# A nanobody against the SRA1/Sec31 domain-containing protein of Allomyces macrogynus

The binder covers a mostly helical surface of the target, an SRA1/Sec31 domain-containing protein from Allomyces macrogynus. Arginines lie among small polar and hydrophobic side chains here, beside a short loop.

Target sequence: MTIPGWNDPNAAIFHAHLDDTADAAQDQVHARLAAVVDKVKAAPPAGLNTRIIADSEKRLQDVLQRLHTHALPTPLAAQIALVLDAYEAQNADETARQLQTLSTSFVDESRWIVGLRRLLAA

Starting nanobody: QVQLQESGGGLVQAGGSLRLSCAASERTSSLKIVGWFRQGPGKEREFAAAIRLSDGSTYYADSVKGRFTISRDNDKNTVYLQMNSLKPDDTAVYYCAAEQVDIGNLVYEPDSYFYWGQGTQVTVSS

This is the structural model for those sequences.
């Protein structure tokens, strides 16, 4: 955050550094989430047909765009990362726990979270 | 694709009972949750009841608790909604809905369900 009418180089550098770190975290979450979508589409699991995969991808476009433009709140991006950490570690119980926390902490995000649950259940 | 077909609707006097059925075109073992929603005249679609097929857990709207019972048959292809002590306010089109994944506490939200039936009319007269 730069204060109008005054340039403190240390304050501007500090804010730019924090923004870059948060932006980089959202870029990483975006890439990891897009990779899940790509993996599921390339090798559809037996429990998901092409209609439900397409619906799930459509629901995720909102969060993917917000991650891409760095518009997601930092706590939300962090909770998505925790879900993905558990999923990538193949820890089904922890994935379910982190998805529950995601749903209860961010009630306004329910539409795309359903899409995420579908893709991660594969 | 899963297709859902409701049956059992009709006209009943207040205080009476009806049993709704939701038959799935594929085995319900591929489903994780089945719910019933209803839409009364001039009202928004609202949650009535749901059953989680993995563990049998049931969920009810406050307006129907104690009067409605959701259950499944032994072959797991049909879910039932037993509606007792019916009131004129229960008049609505009742829709069956289903989802293939556990949706946690989102069971109450119609947008969380992918598959929907066409609905069956329930009319409760005074």
């Amino acid at each position: 955050m730069t204060i109008p009418g005054w340039n403190d180089p240390n304050a501007a550098i500090f804010h730019a550094h924090l923004d870059d770190t948060a932006d980089a975290a959202q870029d990483q979450v975006h890439a990891r989430l897009a990779a899940v979508v790509d993996k599921v589409k390339a090798a559809p699991p037996a429990g998901l047909n092409t209609r439900i995969i397409a619906d799930s991808e459509k629901r995720l476009q909102d969060v993917l765009q917000r991650l891409h433009t760095h518009a997601l709140p930092t706590p939300l991006a962090a909770q998505i990362a925790l879900v993905l950490d558990a999923y990538e570690a193949q820890n089904a119980d922890e994935t379910a726990r982190q998805l529950q926390t995601l749903s209860t902490s961010f009630v306004d995000e329910s539409r795309w979270i359903v899409g995420l649950r579908r893709l991660l259940a594969a | 694709q899963v297709q859902l077909q409701e049956s059992g609707g009709g006209l009943v006097q207040a205080g009476g009972s009806l049993r709704l059925s939701c038959a799935a075109s594929e085995r319900t073992s591929s489903l994780k949750i089945v719910g019933w929603f209803r839409q009364g005249p001039g009202k928004e679609r609202e949650f009535a009841a749901a059953i989680r097929l993995s563990d049998g857990s049931t969920y009810y709207a406050d307006s129907v608790k104690g009067r409605f019972t959701i259950s499944r048959d032994n072959d797991k292809n049909t879910v039932y909604l037993q509606m007792n002590s019916l009131k004129p306010d229960d008049t609505a089109v009742y829709y069956c809905a289903a989802e293939q994944v556990d949706i946690g506490n989102l069971v109450y939200e119609p947008d969380s369900y992918f598959y929907w039936g066409q609905g069956t009319q329930v009319t409760v007269s005074s």

Numbering is sequential along each chain, with no antibody scheme applied. All structures and outcomes here are computed predictions, plausible but untested by experiment.

The nanobody engages mainly through CDR3, its third binding loop. Each step mutates the template, meaning the best design so far.

## CDR3 along the target's loop and helices

Problem 1. Would Tyr115 to Thr be a predicted gain or loss for binding?

Solution. A loss. Binder Tyr115 only grazes target Asn49, yet with Thr the nanobody cannot be placed reliably. So faint a contact does not explain the result, though the aromatic ring may help support CDR3.

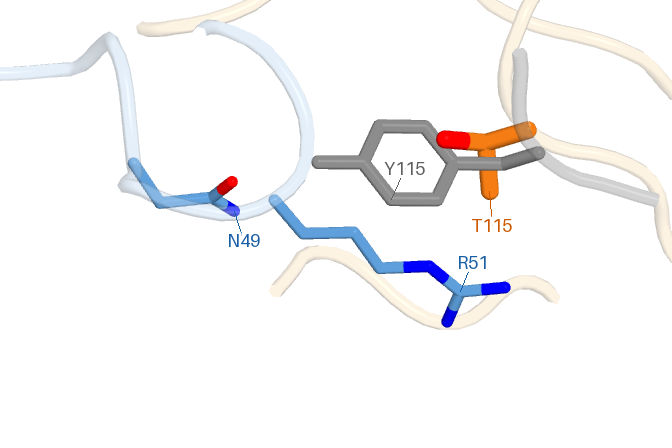
Tyr115 to Thr, with the old side chain gray, the new one orange, and target Asn49 and Arg51 blue. Throughout, dashed lines are the polar contacts of just the one model drawn; the description keeps to bonds found in a majority of the models.

Problem 2. What consequence is Val101 to Asp expected to have for binding?

Solution. Predicted binding becomes far weaker. Binder Val101 rests against target Arg117 and Arg118, while the Asp variant has no dependable pose. An acid might seem suited to arginines, but their stems are hydrocarbon, and this position probably needs a nonpolar group.

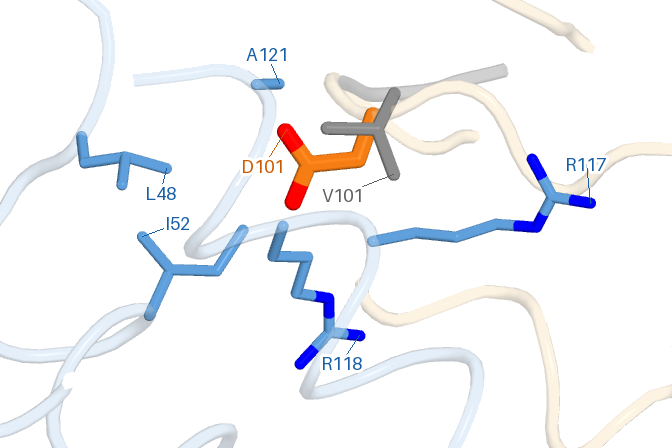
Val101 to Asp, overlaid on the template's pose, near target Arg117, Arg118 and Ala121.

Problem 3. Is a variant with Asp102 to Ala, Ser112 to Arg and Tyr115 to Leu predicted to bind better than the template, worse, or the same?

Solution. Far worse. In the template, Asp102 brushes target Arg117, Ser112 brushes Val114 and Arg118, and Tyr115 brushes Asn49. The variant's placement is uncertain. The target's arginines may repel the new one, but no single mutation can be blamed.

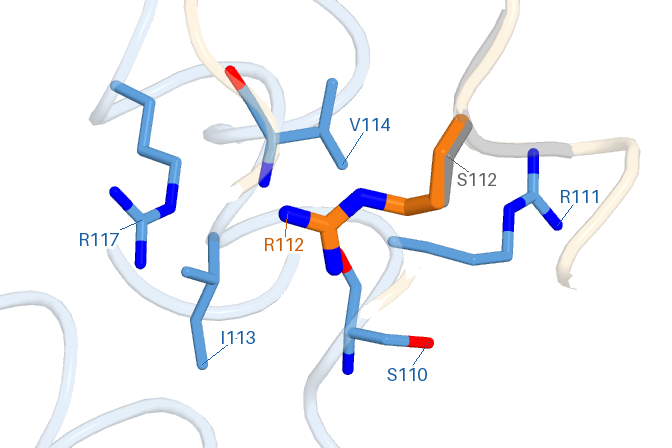
Ser112 to Arg, overlaid on the template's pose, near target Arg111, Val114 and Arg117.

Problem 4. Does the Leu106 to Arg variant bind more tightly than the template in the model?

Solution. No; predicted binding is weaker. Binder Leu106 lies against target Ser110, and no trustworthy arrangement emerges with Arg. A longer, positive side chain may be harder to accommodate on this basic surface.

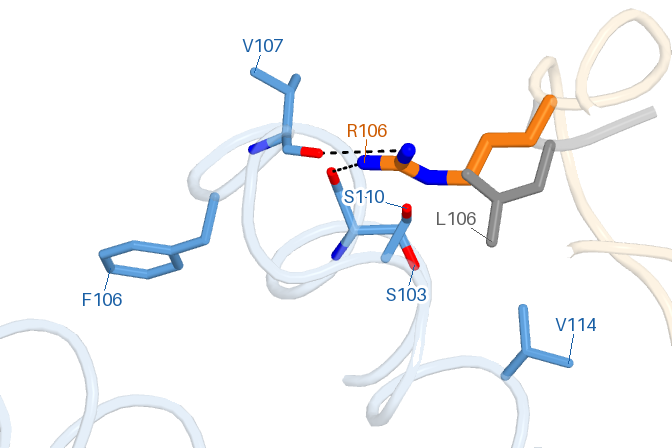
Leu106 to Arg beside target Ser103, Val107 and Ser110.

Problem 5. Would Val101 to Lys be a gain or a loss for modelled binding?

Solution. A large loss. Binder Val101's packing against target Arg117 and Arg118 gives way to an unresolved complex. Since both charges fare badly, a compact, uncharged side chain seems to matter. The starting design remains the template.

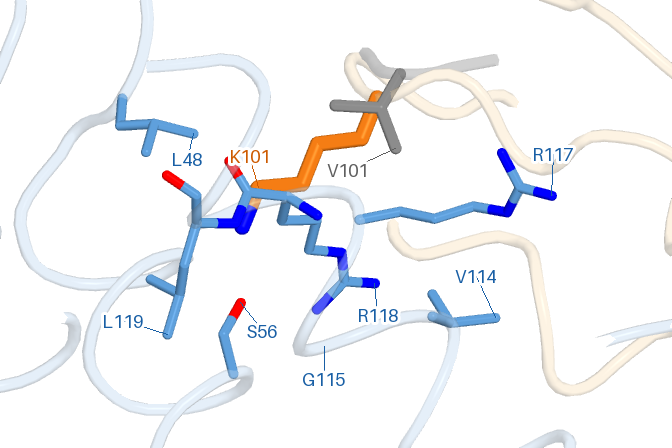
Val101 to Lys, overlaid on the template's pose, among target Val114, Arg117 and Arg118.

Problem 6. What do Asp102 to Phe, Leu106 to Arg and Ser112 to Leu together do to predicted binding?

Solution. It becomes far stronger, and this variant is the new template. Binder Leu112 settles against target Ser110 and Val114, where Ser only skimmed Val114 and Arg118. Binder Arg106 trades leucine's contact with target Ser110 for packing against Val107 and a hydrogen bond to its backbone. Binder Phe102, like Asp, hardly reaches target Arg117, and binder Phe114 loses its packing against target Arg118. Covering the target's hydrophobic Val114 plausibly helps, but this step does not separate the mutations.

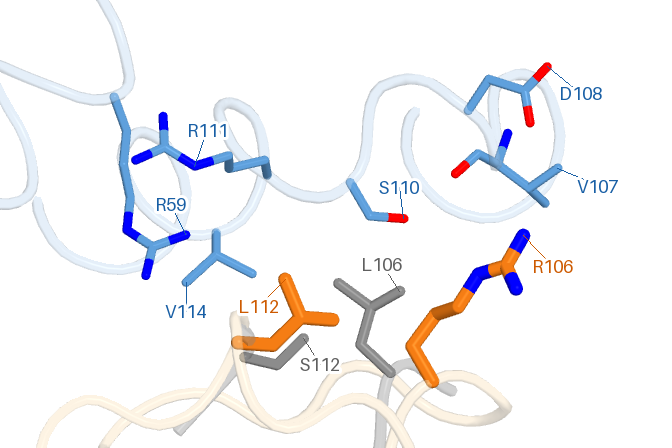
Leu106 to Arg and Ser112 to Leu, with target Val107, Ser110 and Val114.

## CDR1 and the flanks of CDR3

Problem 7. Is the Ile33 to Val variant expected to bind better than the template, worse, or the same?

Solution. About the same. Neither side chain at this CDR1 position keeps steady contact with the target, so trimming a carbon probably matters little. The template keeps Ile33.

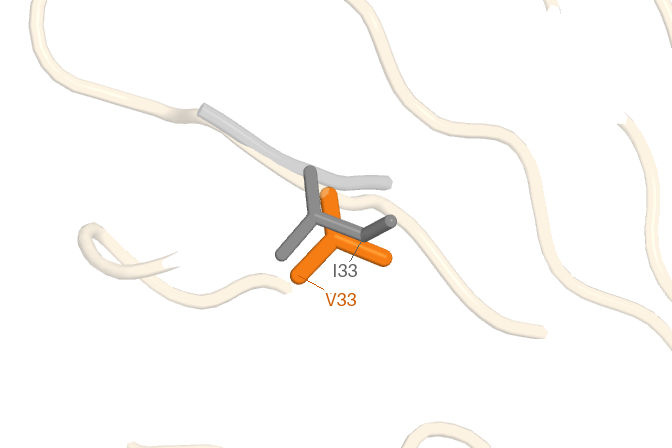
Ile33 to Val, with no target residue near enough to draw.

Problem 8. Is the Tyr115 to Trp variant predicted to bind more tightly than the template?

Solution. No; modelled binding is weaker. Binder Trp115 presses against target Ile52, whereas Tyr only brushes Asn49 and Ile52. However, binder Gln1 loses its packing against target Arg51, and binder Gln100 loses its hydrogen bond to the backbone of target Gly47. The larger ring may gain its contact by displacing its neighbours.

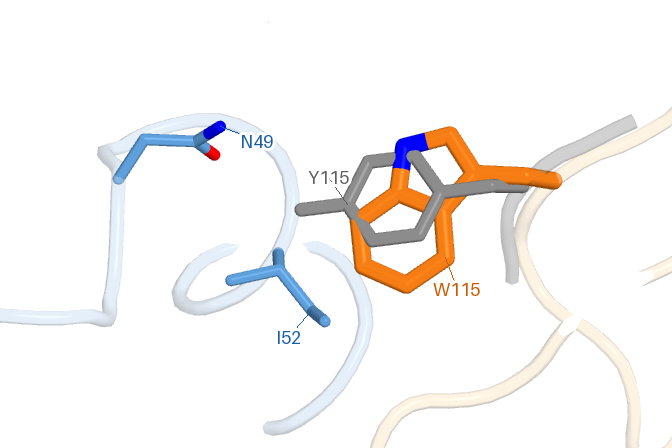
Tyr115 to Trp beside target Asn49 and Ile52.

Problem 9. Would Glu99 to Tyr, Asp111 to Gly and Leu112 to Ile together be a predicted gain or loss for binding?

Solution. A large loss. In the template, Glu99 forms a salt bridge with target Arg118, Asp111 pairs with target Arg59 and Arg111, and Leu112 covers target Ser110 and Val114. The variant finds no convincing fit. Removing acids that face arginines is a likely cause, though each mutation's share is unknown.

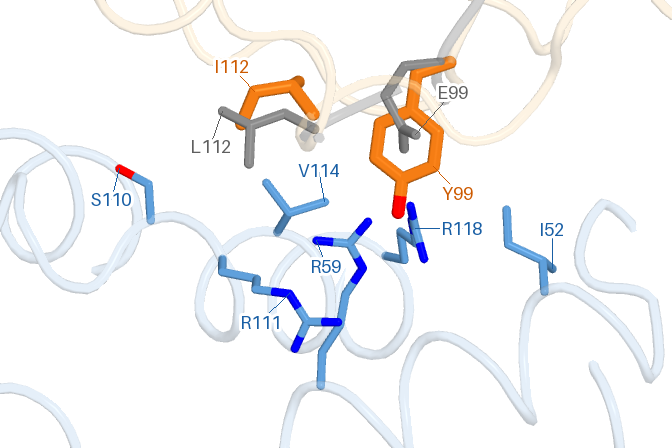
Glu99 to Tyr and Leu112 to Ile, overlaid on the template's pose, with target Ser110, Val114 and Arg118.

## Around the middle of CDR3

Problem 10. What consequence does Arg106 to Leu have for computed binding?

Solution. It becomes stronger, and this variant takes over as the template. Binder residue 106 gives up its contacts with target Val107 and returns to Ser110, which binder Leu112 stops covering. Binder Asn105 now lies against target Ser103, hydrogen bonding to its side chain and backbone. Leucine thus beats arginine in both backgrounds, perhaps by letting the loop seat better, and the gain in step 6 appears to come from Phe102, Leu112 or both.

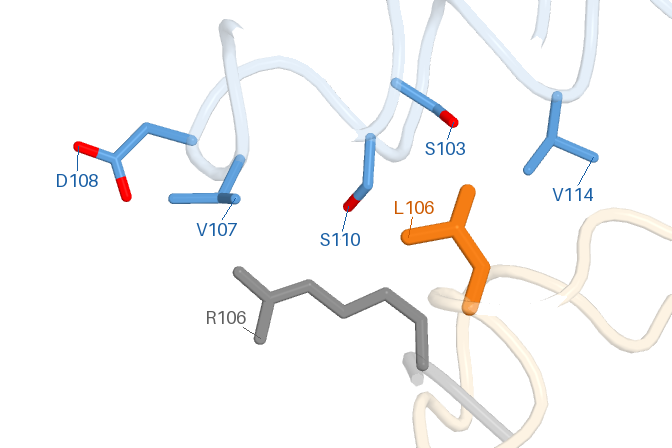
Arg106 to Leu, with target Ser103, Val107 and Ser110.

Problem 11. With Val101 to Asp, Gly104 to Ser and Tyr115 to Phe, is predicted binding better than the template's, worse, or the same?

Solution. Far worse. In the template, Val101 meets target Arg117 and Arg118, Gly104 grazes target Gln100, and Tyr115 now rests on target Ile52. The variant cannot be positioned with confidence. Asp101 was very costly alone and could account for this, leaving the other mutations' effects unknown.

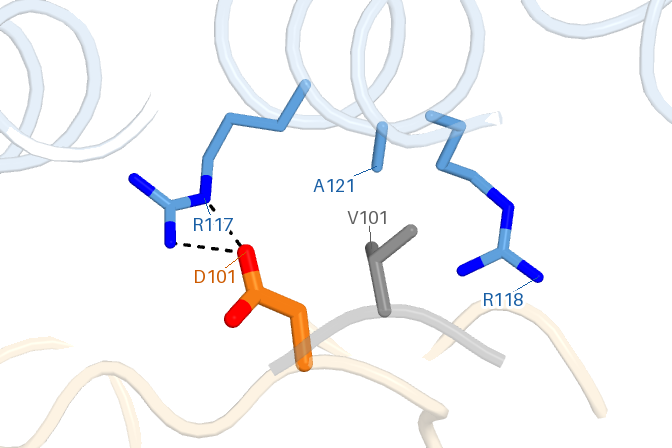
Val101 to Asp beside target Arg117, Arg118 and Ala121.

## CDR3 near target Ile52 and the arginines

Problem 12. Is the Tyr115 to Gly variant expected to bind more tightly than the template?

Solution. No; predicted binding is far weaker. Gly removes the binder ring that covers target Ile52, and no reliable pose remains. Lost hydrophobic contact and a floppier backbone may both contribute.

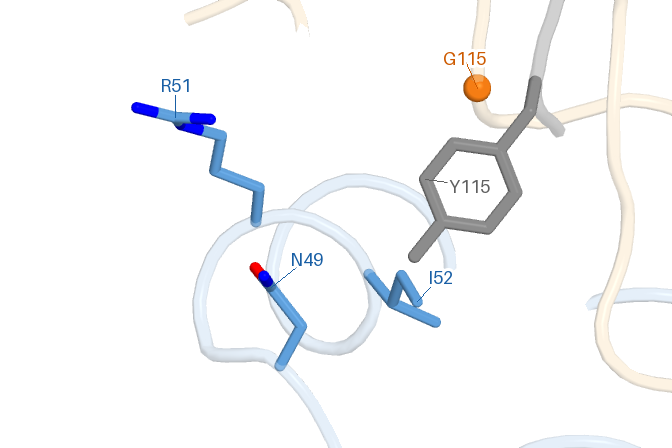
Tyr115 to Gly, with target Asn49, Arg51 and Ile52.

Problem 13. Would Phe114 to Tyr be a gain or a loss for computed binding?

Solution. A loss. In this template, binder Phe114 nestles among target Arg51, Ile52, Asp55 and Arg118. Tyr keeps all but Arg51. Its hydroxyl gains no hydrogen bond to the target and may nudge the ring out of place.

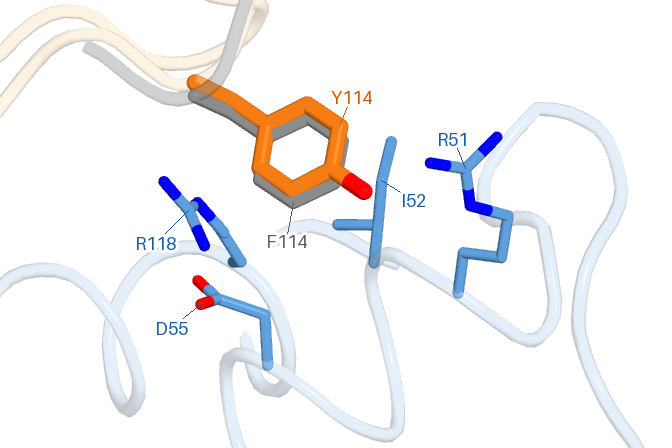
Phe114 to Tyr among target Arg51, Ile52, Asp55 and Arg118.

Problem 14. What does Glu99 to Tyr alone do to predicted binding?

Solution. It becomes far weaker. Neutral Tyr cannot replace binder Glu99's salt bridge with target Arg118, and the variant's placement is unclear. This suggests that the charge pair is important, although the ring's bulk could also hurt.

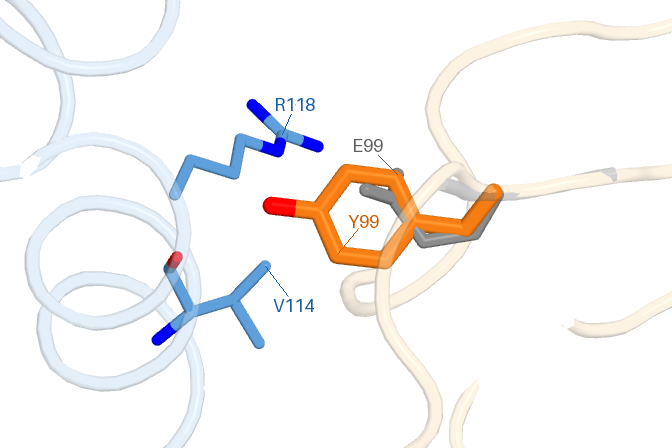
Glu99 to Tyr, overlaid on the template's pose, near target Val114 and Arg118.

Problem 15. Is the Glu109 to Ser variant predicted to bind better than the template, worse, or the same?

Solution. Better, and the mutation is kept. Neither side chain touches the target steadily, but binder Asp111 gains a hydrogen bond to target Ser110. The benefit seems indirect, perhaps arising from a small adjustment of the loop.

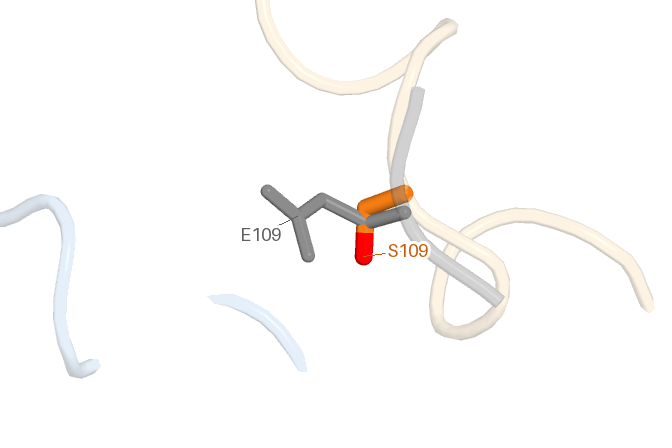
Glu109 to Ser, with no target residue close enough to show.

## The whole interface

The best design carries Asp102 to Phe, Glu109 to Ser and Ser112 to Leu. It is predicted to bind far better than the starting nanobody, with a confidently modelled interface.

Final nanobody: QVQLQESGGGLVQAGGSLRLSCAASERTSSLKIVGWFRQGPGKEREFAAAIRLSDGSTYYADSVKGRFTISRDNDKNTVYLQMNSLKPDDTAVYYCAAEQVFIGNLVYSPDLYFYWGQGTQVTVSS

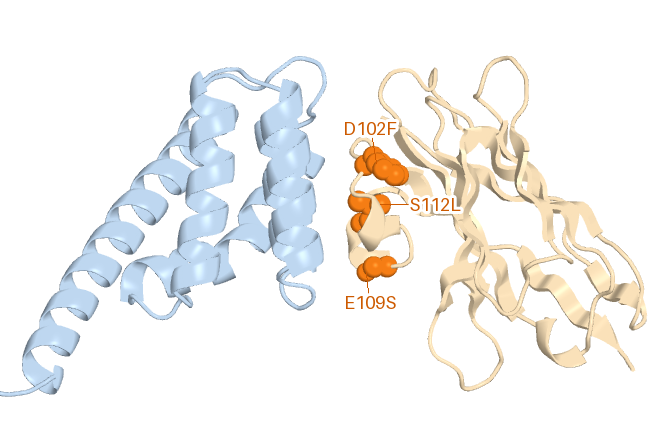
The final complex, with the target pale blue, the binder pale orange and the side chains that differ from the start as orange spheres.

The predictions favor a CDR3 with acids placed precisely against the target's arginines. Binder Glu99 pairs with target Arg118, while binder Asp111 pairs with target Arg111 and hydrogen bonds to Ser110 and, through its own backbone, Arg59.

They also favor closely fitted nonpolar and aromatic groups: binder Val101 against target Arg117 and Arg118, Leu106 against target Ser103 and Ser110, and Phe114 and Tyr115 around target Ile52. Binder Ile103 and Leu112 cover target Val114, though the benefit of Leu112 is never separated from that of Phe102. Hydrogen bonds from binder Gln100, Gly104, Asn105 and Tyr115 complete the interface, and Ser is preferred to Glu at binder position 109.

The changes the predictions disfavor in the binder are either charge at 101, Tyr in place of the acid at 99, Arg at 106, an added hydroxyl at 114, and a much smaller or a larger side chain at 115.